User: The target is a STAS/SEC14 domain-containing protein from Bacteroidota.

Target sequence: MEKKAHITKIVDDHILYFRFLKGNALENYQVGLQECKDNMALPNVDVIVVVVEDDNTMFNKEMQDIWIMTGDLADQNGLVKWGVVVPSLAKEITIQYLVQGGQDGDRNYEHFISTDEEEVIAWAKSK

Starting nanobody, numbered sequentially: EVQLQASGGGFVQPGGSLRLSCAASGATSSIYAMGWFRQAPGKEREFVSAIYKEDGDEHYYADSVKGRFTISRDNSKNTVYLQMNSLRAEDTATYYCAWFSRDRWSPTRLYWGQGTQVTVSS

A model of the two together, with the target as the first chain:
Amino acid sequence: MEKKAHITKIVDDHILYFRFLKGNALENYQVGLQECKDNMALPNVDVIVVVVEDDNTMFNKEMQDIWIMTGDLADQNGLVKWGVVVPSLAKEITIQYLVQGGQDGDRNYEHFISTDEEEVIAWAKSK
Amino acid sequence: EVQLQASGGGFVQPGGSLRLSCAASGATSSIYAMGWFRQAPGKEREFVSAIYKEDGDEHYYADSVKGRFTISRDNSKNTVYLQMNSLRAEDTATYYCAWFSRDRWSPTRLYWGQGTQVTVSS
């Protein structure tokens, strides 16, 4: 059985939920980016939640660029919120930097990052 | 409002050492992590190191500085430190401290201090 790289679903009819399962291959991130692109174009989707399970993978330049491009797509599709569940506080700082748009960060969406998935989901559903 | 004061930059020869510090003041109750980024002229700002305010002594380092830089904190002063040893010319940059805040039901935020210049040259 091939290792499943991620889970994608729509929660509450308007939240794109995307879960990166444990893995470290760049192609898993590239497939995930394409799925995010396709699902962000759906007319009802205006919130994204990304869950990162893998604590052992350092984000190389290419992976960081994928996070930045995902933010670009979120703005282009008019998303209003981006929540991220991180596997540990150790990952949180790099992901915060990337989700806000890196150095030049000027994003139209709000964002929220925590190790607590229930907290992030509740935030994503709040008005 | 939260304010960050970074200090400790300077001019040093290759192989030398510097210690940066960054103190946070103001409404610091929502701060959960502090860190360092750096930016060389003409380059993007890049992550250097980070430490969490309340959770253990977990430390993060960019690969380029592992083994040479050590981050630490003094929570009683809301201050983070970066000990930079075995400095190289490529470490020359403006170093920015950053802190990370989170309130329940509020967006997570990244705040920057003013930069401090580190110059490594013969």

Advisor: All structures and binding effects here are a model's predictions, not measurements.

User: What does Arg104Gly do in the first trial?

Advisor: Predicted binding is much stronger. The starting nanobody has no reliable pose, whereas this variant docks with Gly104, in CDR3, just brushing target Phe112. Glycine contributes little contact, so it may remove an obstruction or let the loop bend. This becomes the reference, the design to beat.

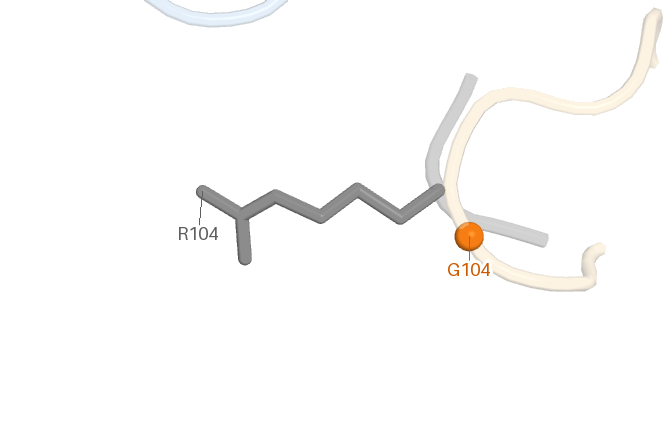
Arg104Gly, with the old side chain gray and the new orange; target residues, blue in close-ups, are too distant to appear. In every panel, a dashed line is a polar contact in that particular model; the text goes by what most predictions agree on, which may be fewer bonds.

User: And Glu54Tyr, in CDR2?

Advisor: It ranks worse and is dropped. Neither side chain holds a steady target contact. Elsewhere, binder Arg45 and Tyr60 stop packing against target Tyr97 and Leu89, respectively, for reasons the contacts leave unclear.

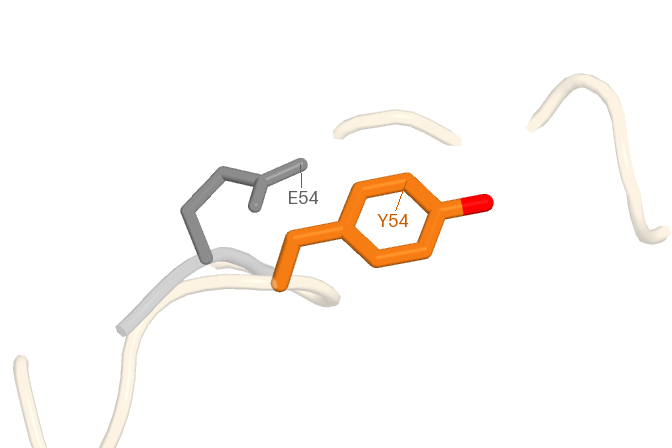
Glu54Tyr, with no target residue near enough to draw.

User: What about Glu58Ser/Arg102Gln?

Advisor: Computed binding falls sharply, leaving no dependable pose. In the reference, Glu58 in CDR2 only grazes target Leu89, but Arg102 in CDR3 forms a salt bridge with target Glu92, hydrogen-bonds to the Ile113 backbone and packs against Ser114. Losing that positive charge is the likelier cause, though neither substitution is tested alone.

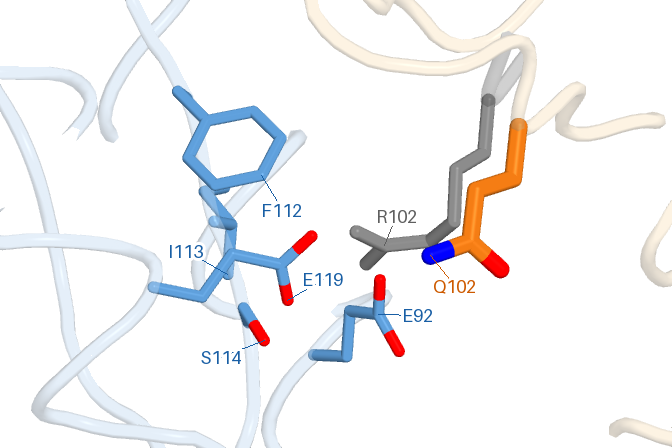
Arg102Gln beside target Glu92, Ile113 and Ser114.

User: How does Phe100Tyr/Ser106Arg/Thr108Pro/Arg109Lys fare in CDR3?

Advisor: It is predicted to be deleterious. Tyr100 keeps its packing and adds a hydrogen bond to target Glu92, while positions 106 and 109 have little contact before or after. Thr108, however, hydrogen-bonds to target Gln96 on a helix and to the backbone of His111 and Ile113 on a strand, and packs against Phe112. Proline lacks both the hydroxyl and the backbone NH and keeps only its backbone bonds to Gln96 and His111, which may explain the decline.

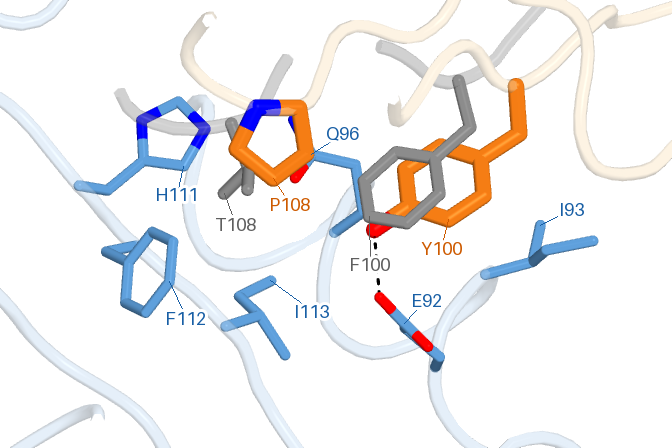
Thr108Pro and Phe100Tyr near target Glu92, Gln96 and His111.

User: What happens with Tyr32Lys/Tyr52Asn/Pro107Arg/Leu110Arg?

Advisor: Predicted binding is far weaker, and the docking becomes uncertain. In the reference, Tyr52 in CDR2 packs against target Leu89 and Ile93, and Leu110 in CDR3 against Ile93 and Tyr97. Polar replacements probably suit this hydrophobic helix face poorly. Tyr32 in CDR1, which grazes the helix, and Pro107, which rests on target Glu110, could also contribute.

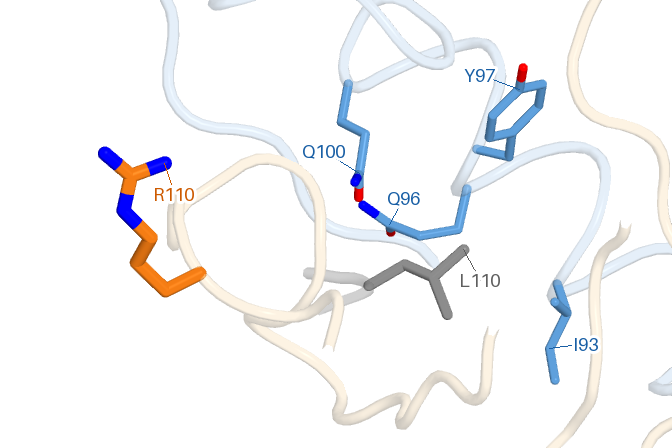
Leu110Arg, overlaid on the reference pose, near target Ile93 and Tyr97.

User: And Arg109Gln/Leu110Arg?

Advisor: This pair ranks much worse, with no trustworthy pose. Binder Arg109 makes only glancing contacts, so suspicion falls on exchanging Leu110 for a charged side chain against target Ile93 and Tyr97.

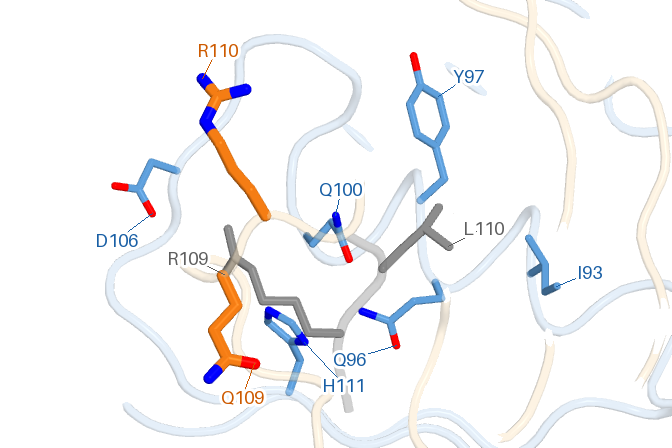
Leu110Arg and Arg109Gln, overlaid on the reference pose, near target Ile93, Tyr97 and His111.

User: What does Tyr52Arg/Arg102Leu do?

Advisor: It is expected to reduce affinity greatly, and no clear pose emerges. Both original binder residues engage target Glu92, Tyr52 by a hydrogen bond and Arg102 by a salt bridge. Moving the positive charge to position 52 apparently cannot replace that arrangement.

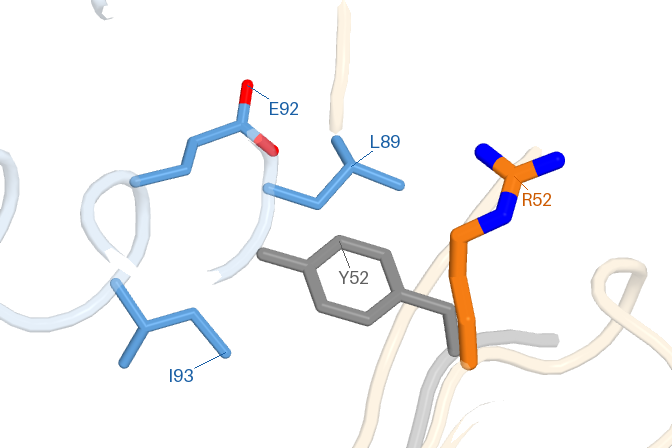
Tyr52Arg, overlaid on the reference pose, beside target Leu89, Glu92 and Ile93.

User: How about Tyr32Lys/Tyr52Trp/Arg109Lys/Leu110Asp?

Advisor: Computed binding goes down steeply, without a settled pose. Tryptophan keeps an aromatic ring at binder position 52 but lacks tyrosine's hydroxyl, and Asp110 puts a charge where leucine covers target Ile93 and Tyr97. Either could matter, and the two lysines cannot be excluded.

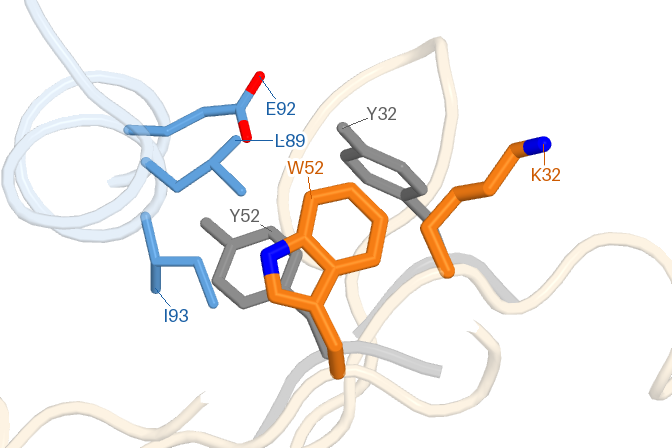
Tyr52Trp and Tyr32Lys, overlaid on the reference pose, near target Leu89, Glu92 and Ile93.

User: What comes of Phe100Leu/Ser106Arg/Pro107Gly/Arg109Tyr?

Advisor: Predicted binding is stronger, making this the new reference. Binder Arg106 forms a salt bridge with target Glu110, and Tyr109 packs against target His111, which arginine only skimmed. Leu100 keeps phenylalanine's packing on target Gln96 but not on Glu92 or Ile93, and Gly107 gives up proline's contact with Glu110. Better engagement of the strand may outweigh those losses. No single substitution earns the credit, and Arg106 made no steady contact alongside Pro108 earlier.

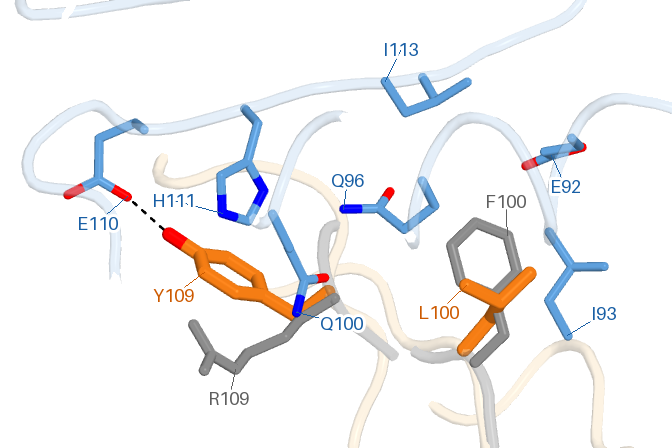
Phe100Leu and Arg109Tyr near target Gln96, Glu110 and His111.

User: And Tyr52Arg/Trp105Val on that reference?

Advisor: The variant ranks worse. Arg52 still packs against target Leu89 and gains a salt bridge to Glu92, but loses tyrosine's hydrogen bond to the Leu89 backbone. In CDR3, Val105 lacks the backbone hydrogen bond that Trp105 makes to target Trp123. Binder Arg45 also loses its bonds to target Tyr97 and Gln103, so the new salt bridge seems insufficient compensation.

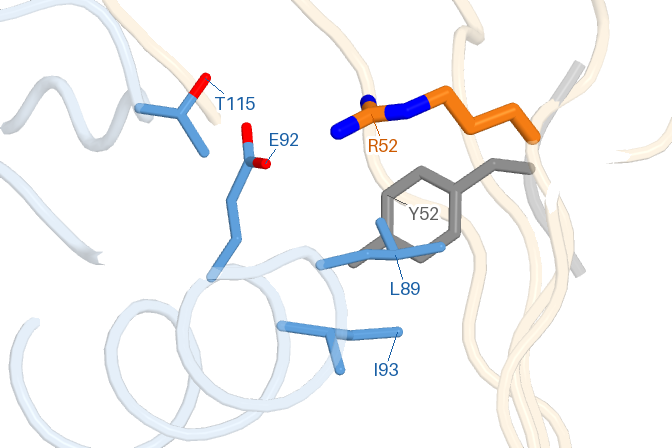
Tyr52Arg beside target Leu89, Glu92 and Ile93.

User: What about Glu58Asp alone?

Advisor: It is predicted to be neutral, so the reference stands. The shorter side chain keeps the charge and, like glutamate, makes only faint contact with target Leu89.

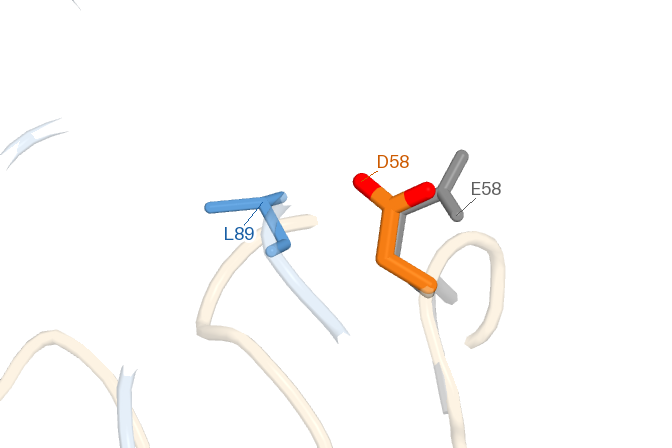
Glu58Asp beside target Leu89.

User: How does Tyr32Phe/Arg106Leu/Thr108Ser/Leu110Phe do?

Advisor: Predicted binding is much weaker, with no reliable docking. Phe32 lacks the hydroxyl with which Tyr32 now bonds to target Glu92, and Leu106 cannot form the salt bridge to target Glu110. Ser108 loses a methyl group near target Phe112, and Phe110 adds bulk against Ile93 and Tyr97. Their separate effects are unresolved.

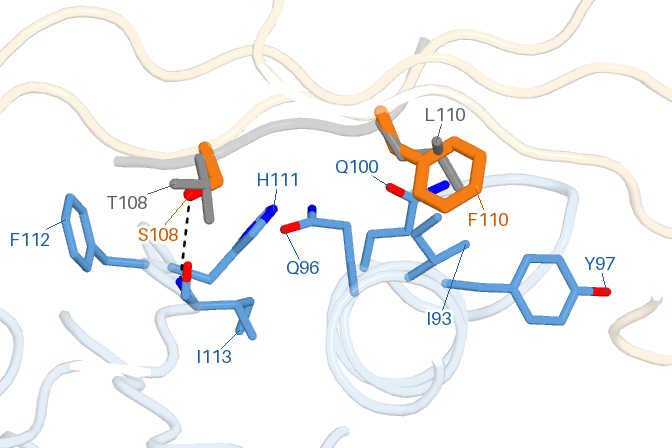
Thr108Ser and Leu110Phe, overlaid on the reference pose, near target Ile93, Tyr97 and Phe112.

User: What does Glu58Asp/Trp105Val give?

Advisor: Computed binding goes up, and both substitutions enter the reference. Asp58 now packs against target Leu89, and Val105 retains the backbone hydrogen bond to target Trp123, which evidently needs no tryptophan in the binder. Binder Arg102 gains a hydrogen bond to target Ser114, and Arg45 packs against target Gln103. Since Glu58Asp alone is neutral, the gain presumably comes from valine or the combination. That also points to Tyr52Arg as the liability in its earlier pairing with Trp105Val.

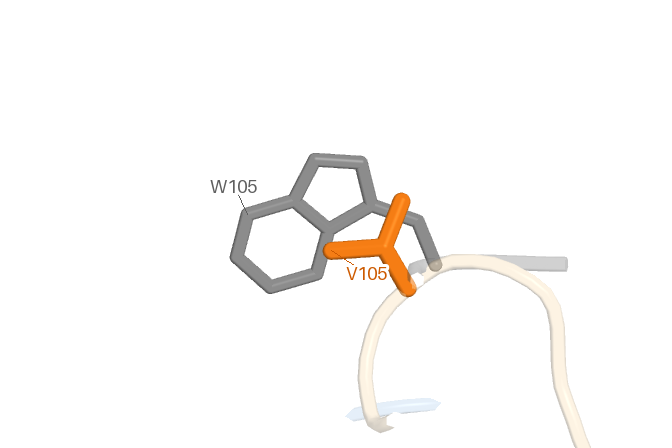
Trp105Val, with no target residue within drawing range.

User: And Tyr52Thr/Tyr109Lys?

Advisor: This is expected to reduce affinity substantially. Thr52 still packs against target Leu89 but loses the packing on Glu92 and the hydrogen bonds to the Leu89 and Ile93 backbone, probably because it is too short. Lys109 gives up the ring's contact with target His111 and merely brushes Gln96.

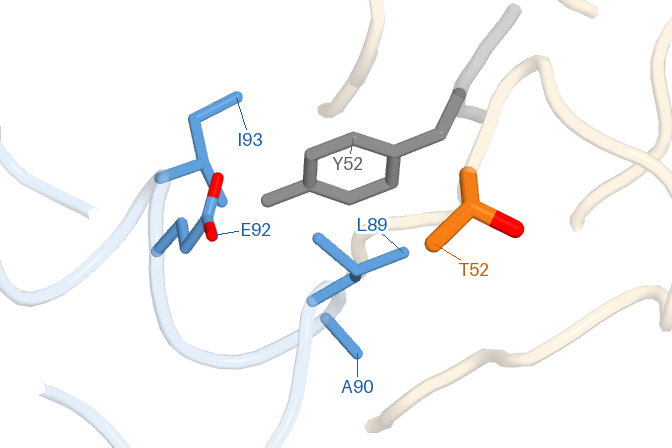
Tyr52Thr near target Leu89, Glu92 and Ile93.

User: What about Tyr32Asn/Arg102Phe/Gly104Leu/Val105Thr?

Advisor: It ranks far worse. Asn32 loses the hydrogen bond to target Glu92. Phe102 packs against target Phe112 and Glu119 but forfeits arginine's salt bridges to Glu92 and Glu119. Leu104 gains packing on Phe112, while Thr105 loses the bond to target Trp123. Extra hydrophobic contact seems a poor trade for these polar interactions.

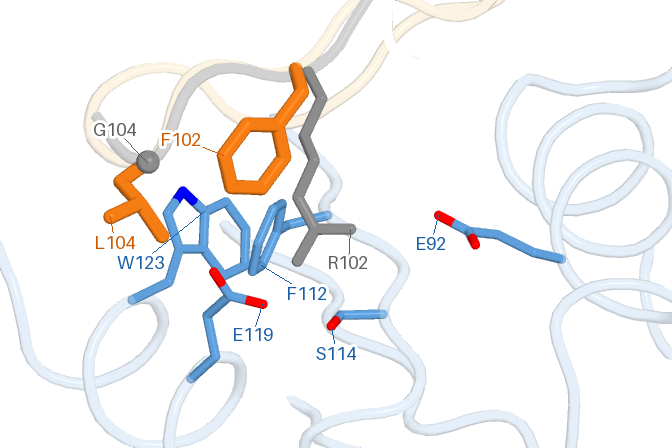
Arg102Phe and Gly104Leu near target Glu92, Phe112 and Glu119.

User: How does Asp58Glu/Asp103Thr/Gly107Phe/Thr108Asn fare?

Advisor: It is predicted to be strongly deleterious, leaving the pose undefined. Asn108 may disturb threonine's hydrogen bonds, and Phe107 may crowd a spot where glycine lies near target His111, Phe112 and Trp123. The changes at binder Asp58, against target Leu89, and Asp103, which grazes Phe112, could contribute too.

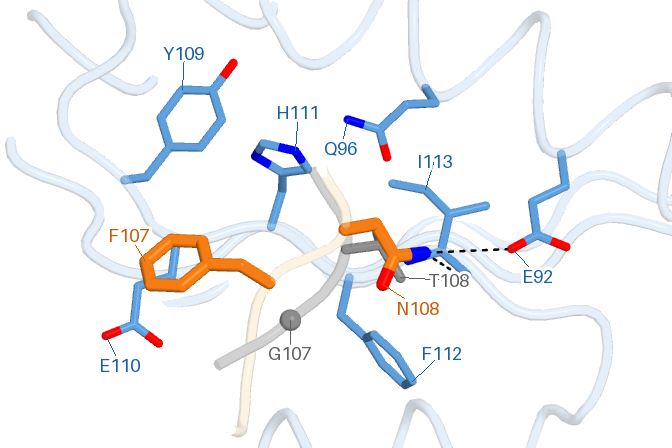
Thr108Asn and Gly107Phe, overlaid on the reference pose, near target Gln96, His111 and Phe112.

User: Which design is best overall, and what does this target want?

Advisor: The best carries Glu58Asp/Phe100Leu/Arg104Gly/Trp105Val/Ser106Arg/Pro107Gly/Arg109Tyr. Its predicted binding is far stronger than the start's, with a confidently modelled interface.

Its sequence: EVQLQASGGGFVQPGGSLRLSCAASGATSSIYAMGWFRQAPGKEREFVSAIYKEDGDDHYYADSVKGRFTISRDNSKNTVYLQMNSLRAEDTATYYCAWLSRDGVRGTYLYWGQGTQVTVSS

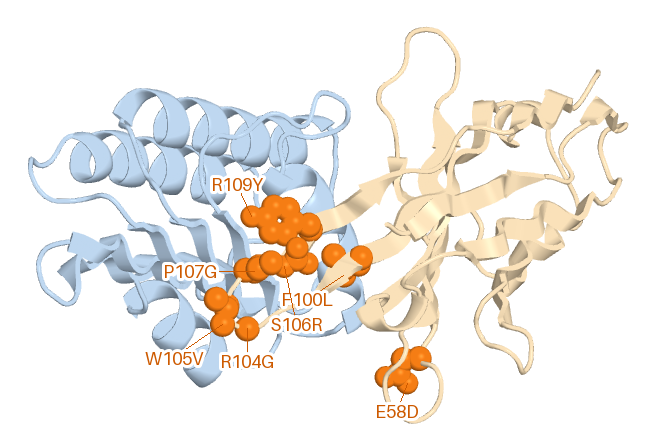
The final complex, target pale blue and binder pale orange, with side chains that differ from the start as orange spheres.

The predictions favor hydrophobic cover for the target helix bearing Leu89, Ile93 and Tyr97, supplied by binder Tyr52 and Leu110 with framework residues Phe37, Phe47, Tyr60 and Trp112. Tyr52 also hydrogen-bonds to that helix's backbone. Target Glu92 suits a hydroxyl from Tyr32 and a positive charge from Arg102, which also reaches target Glu119.

Along the target's His111 to Ser114 strand, they favor binder Thr108 for its hydrogen bonds, an aromatic ring at 109 and glycine at 104. Glycine at 107 and valine at 105 fit the best design as well.

They disfavor charge at binder position 110, loss of Arg102, and replacement of Tyr52 or Thr108, although these patterns come from combined substitutions.